# A minibinder against an archaeal DUF3786 domain

This site poses a problem of mixed chemistry: aromatic and aliphatic side chains lie between basic residues and an acidic loop, so a binder must cover nonpolar surface while accommodating both kinds of charge. The target is a DUF3786 domain-containing protein from a Thermoproteota archaeon, and the binder has 63 residues in two helices.

Target sequence: MGLLVAELLDIRGKLGFGSEISVLGYVIDPESMEVKDSFGWEVSEDVKRAILGILERYSRAEDIGVSGRLVNFRGLLGGSACYGVFYKEVIQPIVRVFGSSPRKLVEAGRRLGCRELSYGDASIELKPLPRVPLVYSVWRGDEELPPSANVLFDSTVTHYLPIEDIEALCEISTWRLCRLASTL

Starting binder: MRRLPSEESEEYEELEEEYQEILDEAIEKAGKFPDPKTFDRVEEKARRLMKRIRRLRERRRRR

Predicted starting complex, target first:
Amino acid sequence: MGLLVAELLDIRGKLGFGSEISVLGYVIDPESMEVKDSFGWEVSEDVKRAILGILERYSRAEDIGVSGRLVNFRGLLGGSACYGVFYKEVIQPIVRVFGSSPRKLVEAGRRLGCRELSYGDASIELKPLPRVPLVYSVWRGDEELPPSANVLFDSTVTHYLPIEDIEALCEISTWRLCRLASTL
Amino acid sequence: MRRLPSEESEEYEELEEEYQEILDEAIEKAGKFPDPKTFDRVEEKARRLMKRIRRLRERRRRR
Repeated sequence: MGLLVAELLDIRGKLGFGSEISVLGYVIDPESMEVKDSFGWEVSEDVKRAILGILERYSRAEDIGVSGRLVNFRGLLGGSACYGVFYKEVIQPIVRVFGSSPRKLVEAGRRLGCRELSYGDASIELKPLPRVPLVYSVWRGDEELPPSANVLFDSTVTHYLPIEDIEALCEISTWRLCRLASTL
Repeated sequence: MRRLPSEESEEYEELEEEYQEILDEAIEKAGKFPDPKTFDRVEEKARRLMKRIRRLRERRRRR
């Protein structure tokens, strides 16, 4: 308990954080360890535990910045072994929610402070952590093939987080995008 | 020419997953992407490959 609080207090002004510690619109109070949703929704214990664990592990990394070179999930160390969960929990929902209406990805992403990119039919950059950008892209299908999607990572991402945290962060990010899309 | 199965069918879900796997493998093999044009070309190649695979399977089913 005390070690995590000390690490969160330490992270302010480090690893790209300012004075506020937030992840995907979840705001963390480093003194109380409370996690509040900036959209006013209830925060489940599973989400709270995942975010705090991710922040703890991120806080221990040396700040090496980002490379600016993108790789897919399977190209990450450990990514092939976890691909099935990543497809089912991250890619499949994005394809199904945004595939027929790619512009909704941009609309939902703006509620999370995204930057619009020019990959595919629609693409955004989210920064759940300052050194961990996620690049979402969606391709509209055609007469012969269904839609497709990708999430690309900076090549430095596995320096900051183990593969399990990267996957969990993507699940939370994707669920947030899909839920925000449903309010449009 | 092959048409898409119903979006609610098991066949559609299998196509969706297989196409995505082919795309992800193509992106992985291409390595790192500094720009949208490179990414878009990889997707185009994966799309053409998947269409070719589907057409070959259609010929085998007709035998």

Structures and outcomes alike come from computational prediction, and nothing was measured in the laboratory. Each step mutates the parent, the best design so far, and is compared with it. Residues numbered up to 63 are the binder's, and all higher numbers are the target's.

## The connecting loop and helix 2

Step 1 makes F33->W/F39->P. F33 forms a backbone hydrogen bond with target L70, while F39 rests against Y119, S137, W139 and L152. The pair is computed to be strongly unfavorable, leaving no reliable pose. Proline probably disrupts helix 2 and sacrifices aromatic packing, although W33 may contribute.

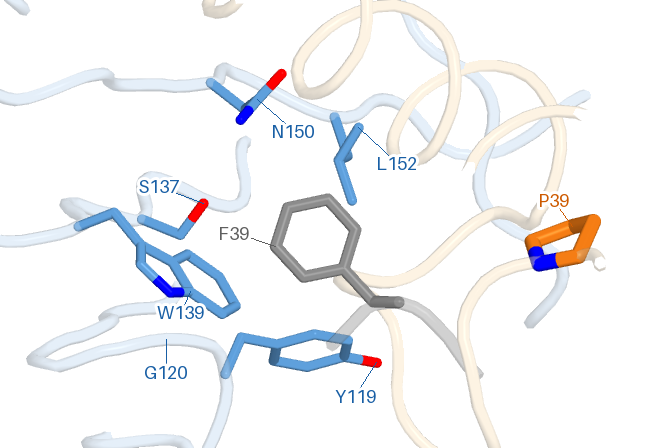
F39->P overlaid on the parent's pose near Y119, W139 and L152, with the old side chain gray, the new one orange and target residues blue. The close-ups each come from a single predicted structure, whose polar contacts are dashed; the discussion ignores those that don't recur across predictions.

In step 2, K32->I/E43->H replaces a lysine lying against R69, V71 and S155 and a glutamate touching W139. The modelled interface improves, and this design becomes the parent. I32 contacts R69, L70 and V71, while H43 hydrogen bonds to W139 and S148. Either the new bonds or the removal of positive charge beside R69 could be responsible.

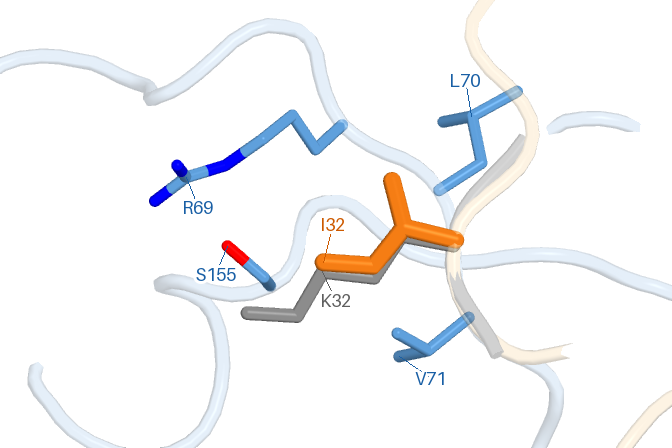
K32->I beside target R69, L70, V71 and S155.

Step 3, D40->M/R47->Q, alters an aspartate bonded to the G120 backbone and an arginine that pairs with D142 and touches L145. The prediction is essentially unchanged, so the parent stays. M40 lies against Y119, G120 and W139, and Q47 retains L145. Added packing may offset the lost polar contacts.

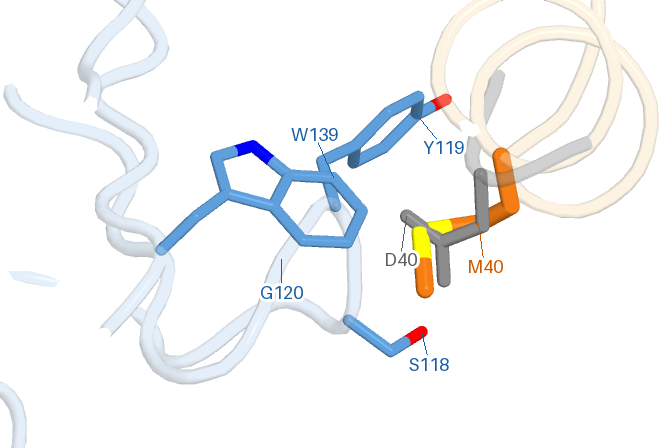
D40->M near target Y119, G120 and W139.

Step 4 combines I27->M, at a contact with N72, and D40->Q, again at the bond to G120. The computed effect is neutral. M27 still meets N72 and Q40 only grazes W139, suggesting that the G120 bond is dispensable.

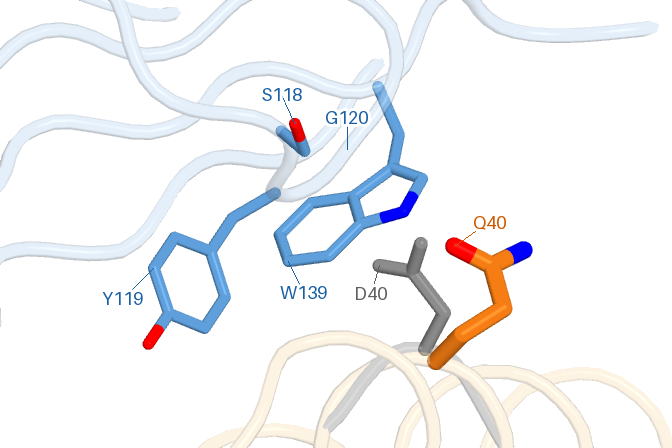
D40->Q near target G120 and W139.

## Helix 1 and its flanking contacts

Step 5 introduces Q20->N/E28->L. Q20 touches Y87 and I91 and bonds to the A149 backbone; E28 forms a salt bridge with R74. The mutations are predicted to stabilize the complex, and both are carried forward. N20 keeps the glutamine's contacts, adds S148 and gains a bond to the P147 backbone, while L28 lies against N72 and R74. The shorter amide may fit the target backbone better, but its effect is not separated from the leucine's.

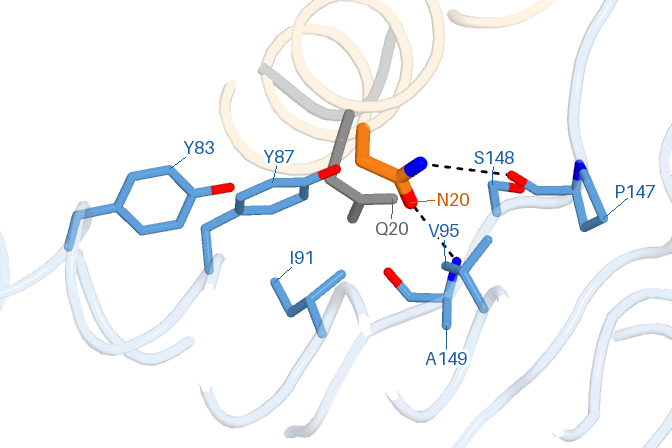
Q20->N among target Y87, I91, P147, S148 and A149.

In step 6, Y19->L/I27->L changes a tyrosine covering L145, P146 and S148 and an isoleucine against N72 and N150. A large predicted loss follows, with no dependable pose. Since position 27 accepted methionine, the missing aromatic ring is the likelier cause.

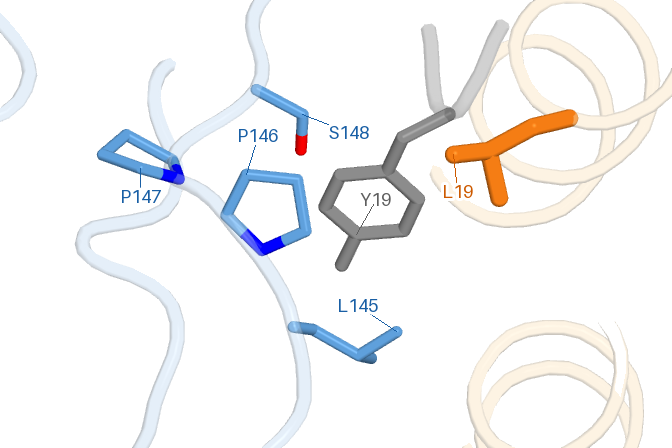
Y19->L beside target L145, P146 and S148.

Step 7 is E17->R/R47->K. E17 meets Y87 through packing and a backbone hydrogen bond, and R47 pairs with D142. The modelled interface holds steady, and neither mutation is kept. R17 preserves both Y87 contacts, which apparently need no particular charge, while K47 touches L145 without the salt bridge.

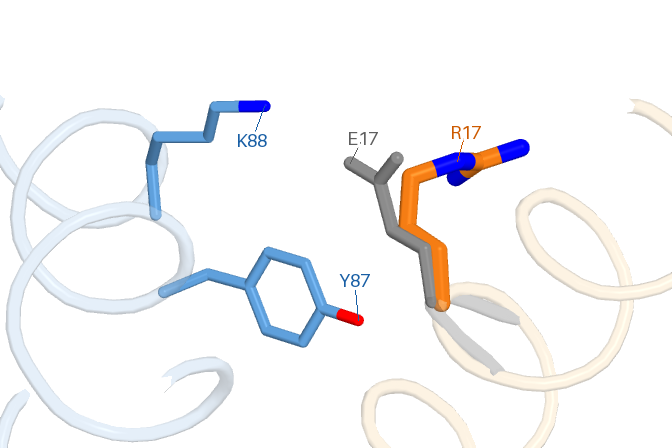
E17->R near target Y87 and K88.

Step 8, L15->T/I32->K, changes residues that touch P146 and L152, respectively, in the current parent. There is no appreciable predicted change. T15 still reaches P146, and K32 lies against V71 and R69 despite the like charge. This tolerance hints that H43 mattered more than I32 in step 2.

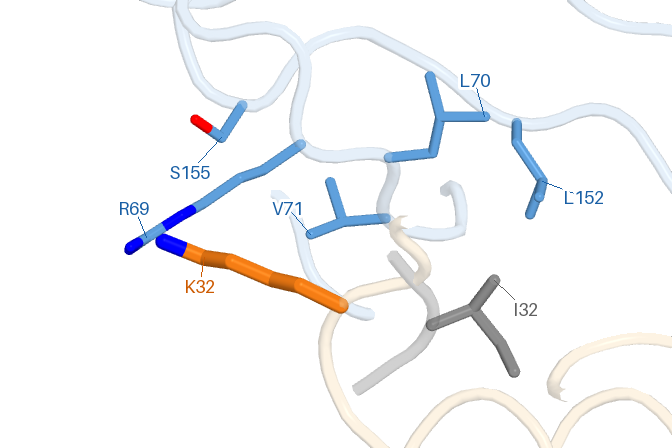
I32->K near target R69, V71 and L152.

Step 9 makes D24->Q/K51->F. D24 bonds to N72 and N150, pairs with R74 and touches Y83; K51 pairs with D142 and E144 and touches L145. The modelled interface deteriorates sharply, and no pose can be trusted. Salt bridges are removed in two separate regions, so either mutation could be to blame.

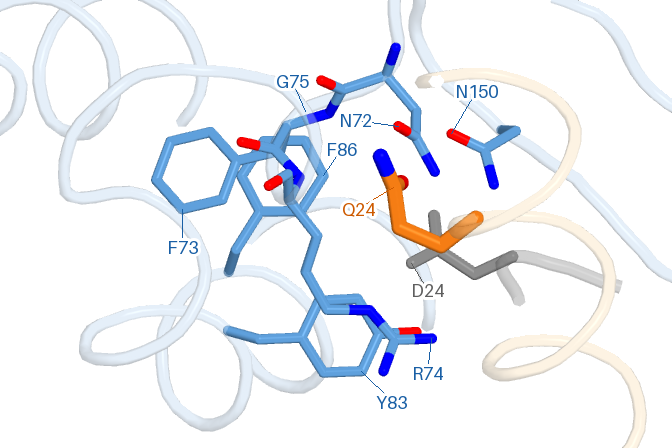
D24->Q superimposed on the parent's pose near target N72, R74, Y83 and N150.

Step 10 pairs Y19->L, at the contact with L145, P146 and S148, with I32->V, next to L152. This is computed to be highly unfavorable, again without a credible pose. Position 32 tolerated lysine, and two severe losses now share Y19->L, strengthening the inference that the broad ring is needed.

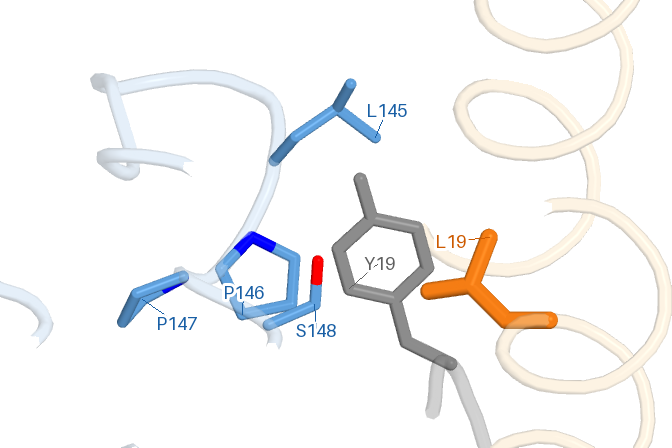
Y19->L against target residues L145 to S148.

## Contacts with the target's strands

In step 11, E17->R/L23->E changes the residues resting on Y87 and W139. The result is a predicted loss. R17 keeps its contacts, whereas E23 leaves W139 and bonds to N150, and N20 loses I91. Because R17 was tolerated in step 7, the likely cost is a carboxylate replacing leucine beside the tryptophan.

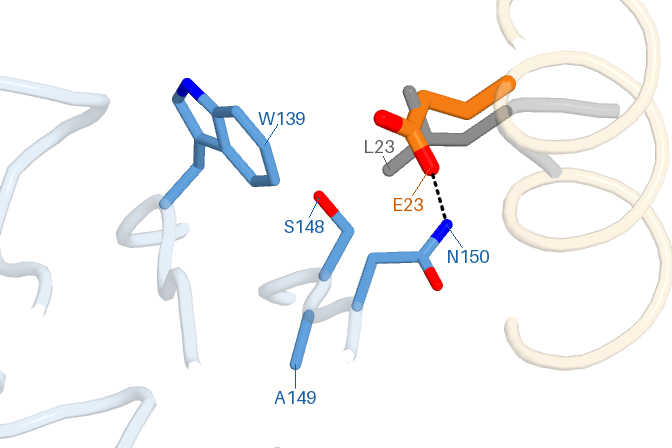
L23->E near target W139 and N150.

Step 12 makes M1->F/F39->L, where M1 touches E144 and F39 contacts Y119, S137, W139 and L152. The pair is predicted to destabilize the complex greatly, and its pose is uncertain. Leucine suits a helix, so the result may reflect a need for phenylalanine's size and flat face, though F1 cannot be excluded.

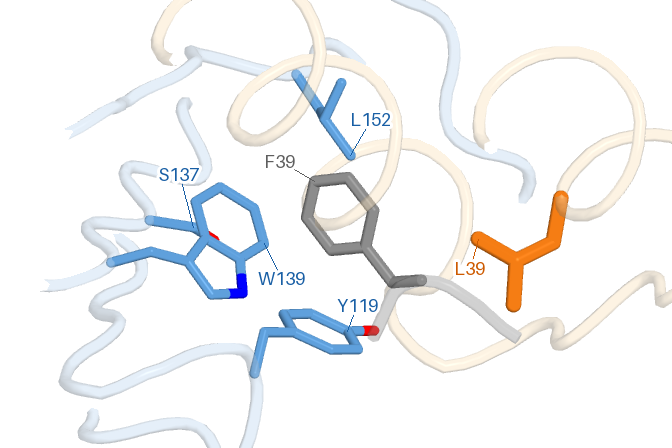
F39->L placed on the parent's pose among target Y119, S137, W139 and L152.

Step 13, L23->G/L28->K, removes one leucine from W139 and another from N72 and R74. The predicted loss is severe, and the model finds no convincing placement. Glycine offers no side chain for packing and weakens helices, while lysine brings positive charge toward R74; both may contribute.

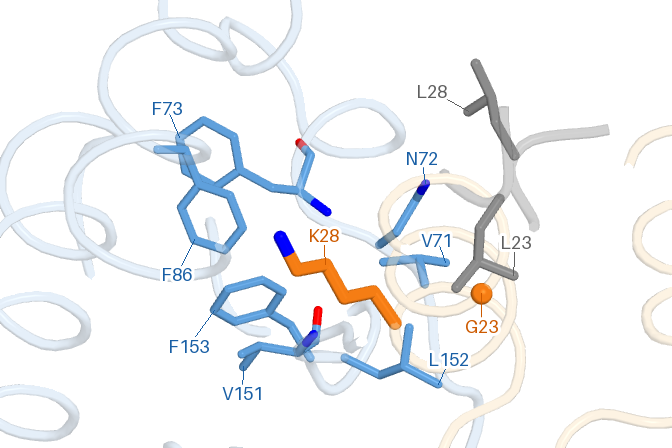
L23->G/L28->K laid onto the parent's pose near target V71, N72 and L152.

Step 14 is N20->Q/E25->D. N20 bonds to the P147 and A149 backbones and touches Y87, I91 and S148, while E25 pairs with R74. The modelled interface deteriorates. D25 retains its salt bridge, but Q20 loses P147 and S148, and D24 loses its bridge to R74. Together with step 5, this suggests that asparagine has the better length, although D25 may also disturb its neighbor.

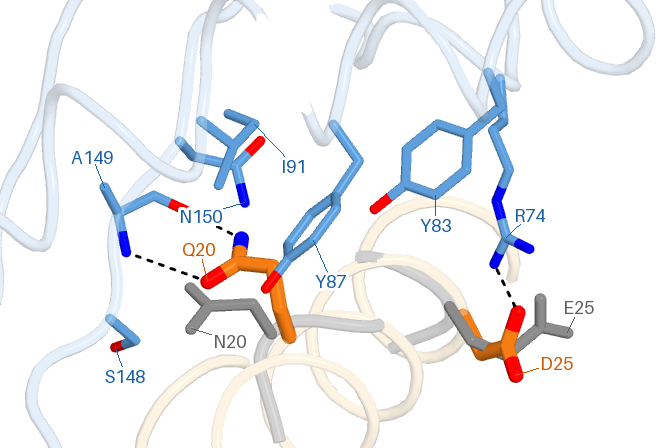
N20->Q/E25->D near target R74, Y87, I91 and A149.

## The acidic loop and the polar face of helix 1

Step 15 makes L4->K/D24->M. L4 lies along E143 to P146, and D24 engages N72, R74, Y83 and N150. The combination is computed to be unfavorable. K4 gains bonds to the D142 and E143 backbones but loses P146. M24 contacts N72, R74, Y83 and F86 without any side-chain hydrogen bond or salt bridge, and packing probably cannot replace that network.

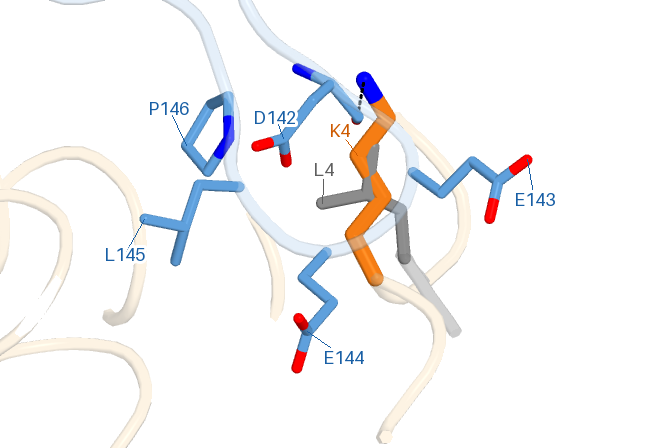
L4->K along target residues D142 to P146.

In step 16, E16->D/D24->S shortens that same aspartate and a glutamate that bonds to Q92, pairs with R96 and touches V95 and P146. A predicted loss results. D16 bonds to Y87 and Q92 but no longer reaches R96, and S24 hydrogen bonds to R74 without a salt bridge. N20 also loses its P147 bond. Both shorter side chains seem to weaken the pairing with target arginines.

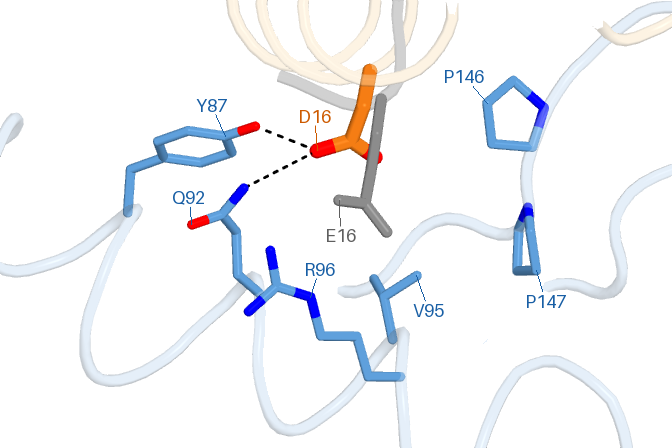
E16->D near target Y87, Q92, V95 and R96.

Step 17, D24->S/L28->A, trims two residues that both contact N72 and R74. It is predicted to destabilize the complex. S24 bonds to N72 and R74 but not N150, and A28 touches only R74. A new bridge from E21 to R74 apparently fails to compensate. Every replacement of D24 has accompanied a loss, though always with a second mutation.

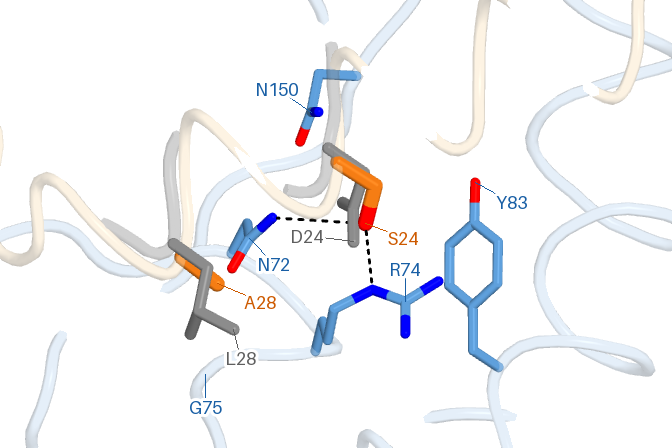
D24->S/L28->A beside target N72, R74, Y83 and N150.

Step 18 makes L15->I/E17->T, at contacts with P146 and Y87. The computed outcome matches the parent's, and the parent is retained. I15 still touches P146, and T17 packs against and bonds to Y87, so both positions appear permissive.

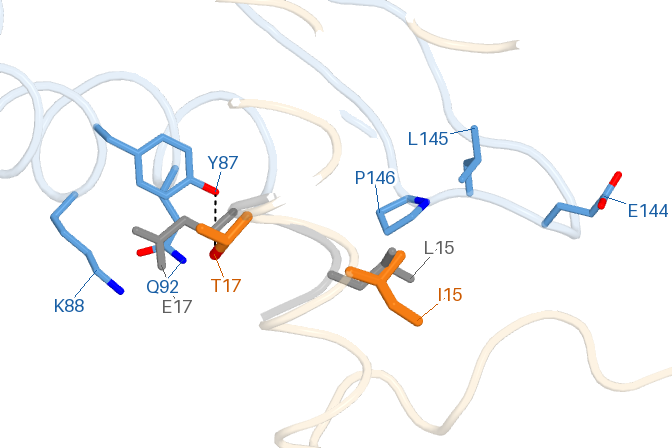
L15->I/E17->T near target Y87 and P146.

## What the target wants from a binder

The best design comes from step 5 and carries Q20->N/E28->L/K32->I/E43->H. Its modelled interface is confidently placed and improves on the starting one.

Final binder: MRRLPSEESEEYEELEEEYNEILDEAILKAGIFPDPKTFDRVHEKARRLMKRIRRLRERRRRR

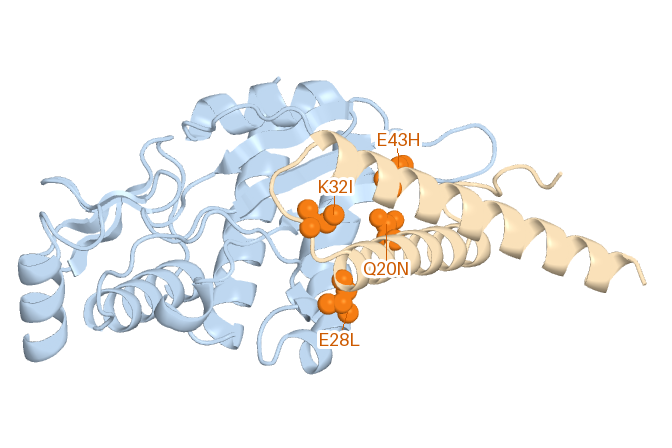
The final complex, with the target pale blue, the binder pale orange and side chains that differ from the start as orange spheres.

Because mutations came in pairs, individual preferences remain inferences. The predictions favor aromatic rings at binder positions 19, over target L145 and P146, and 39, against Y119 and W139, with leucine at 23 also covering W139. They favor polar groups of the right length: N20 for the P147 and A149 backbones, D24 for N72, R74 and N150, E16 for Q92 and R96, and H43 for W139 and S148. L28 beside R74 and K51 at the acidic loop are worth keeping on weaker evidence.

Positions 15, 17, 32, 40 and 47 tolerate some variety. The predictions argue against shrinking the aromatic residues, putting charge at 23, removing the carboxylate at 24, and placing proline or glycine within the contacting helices.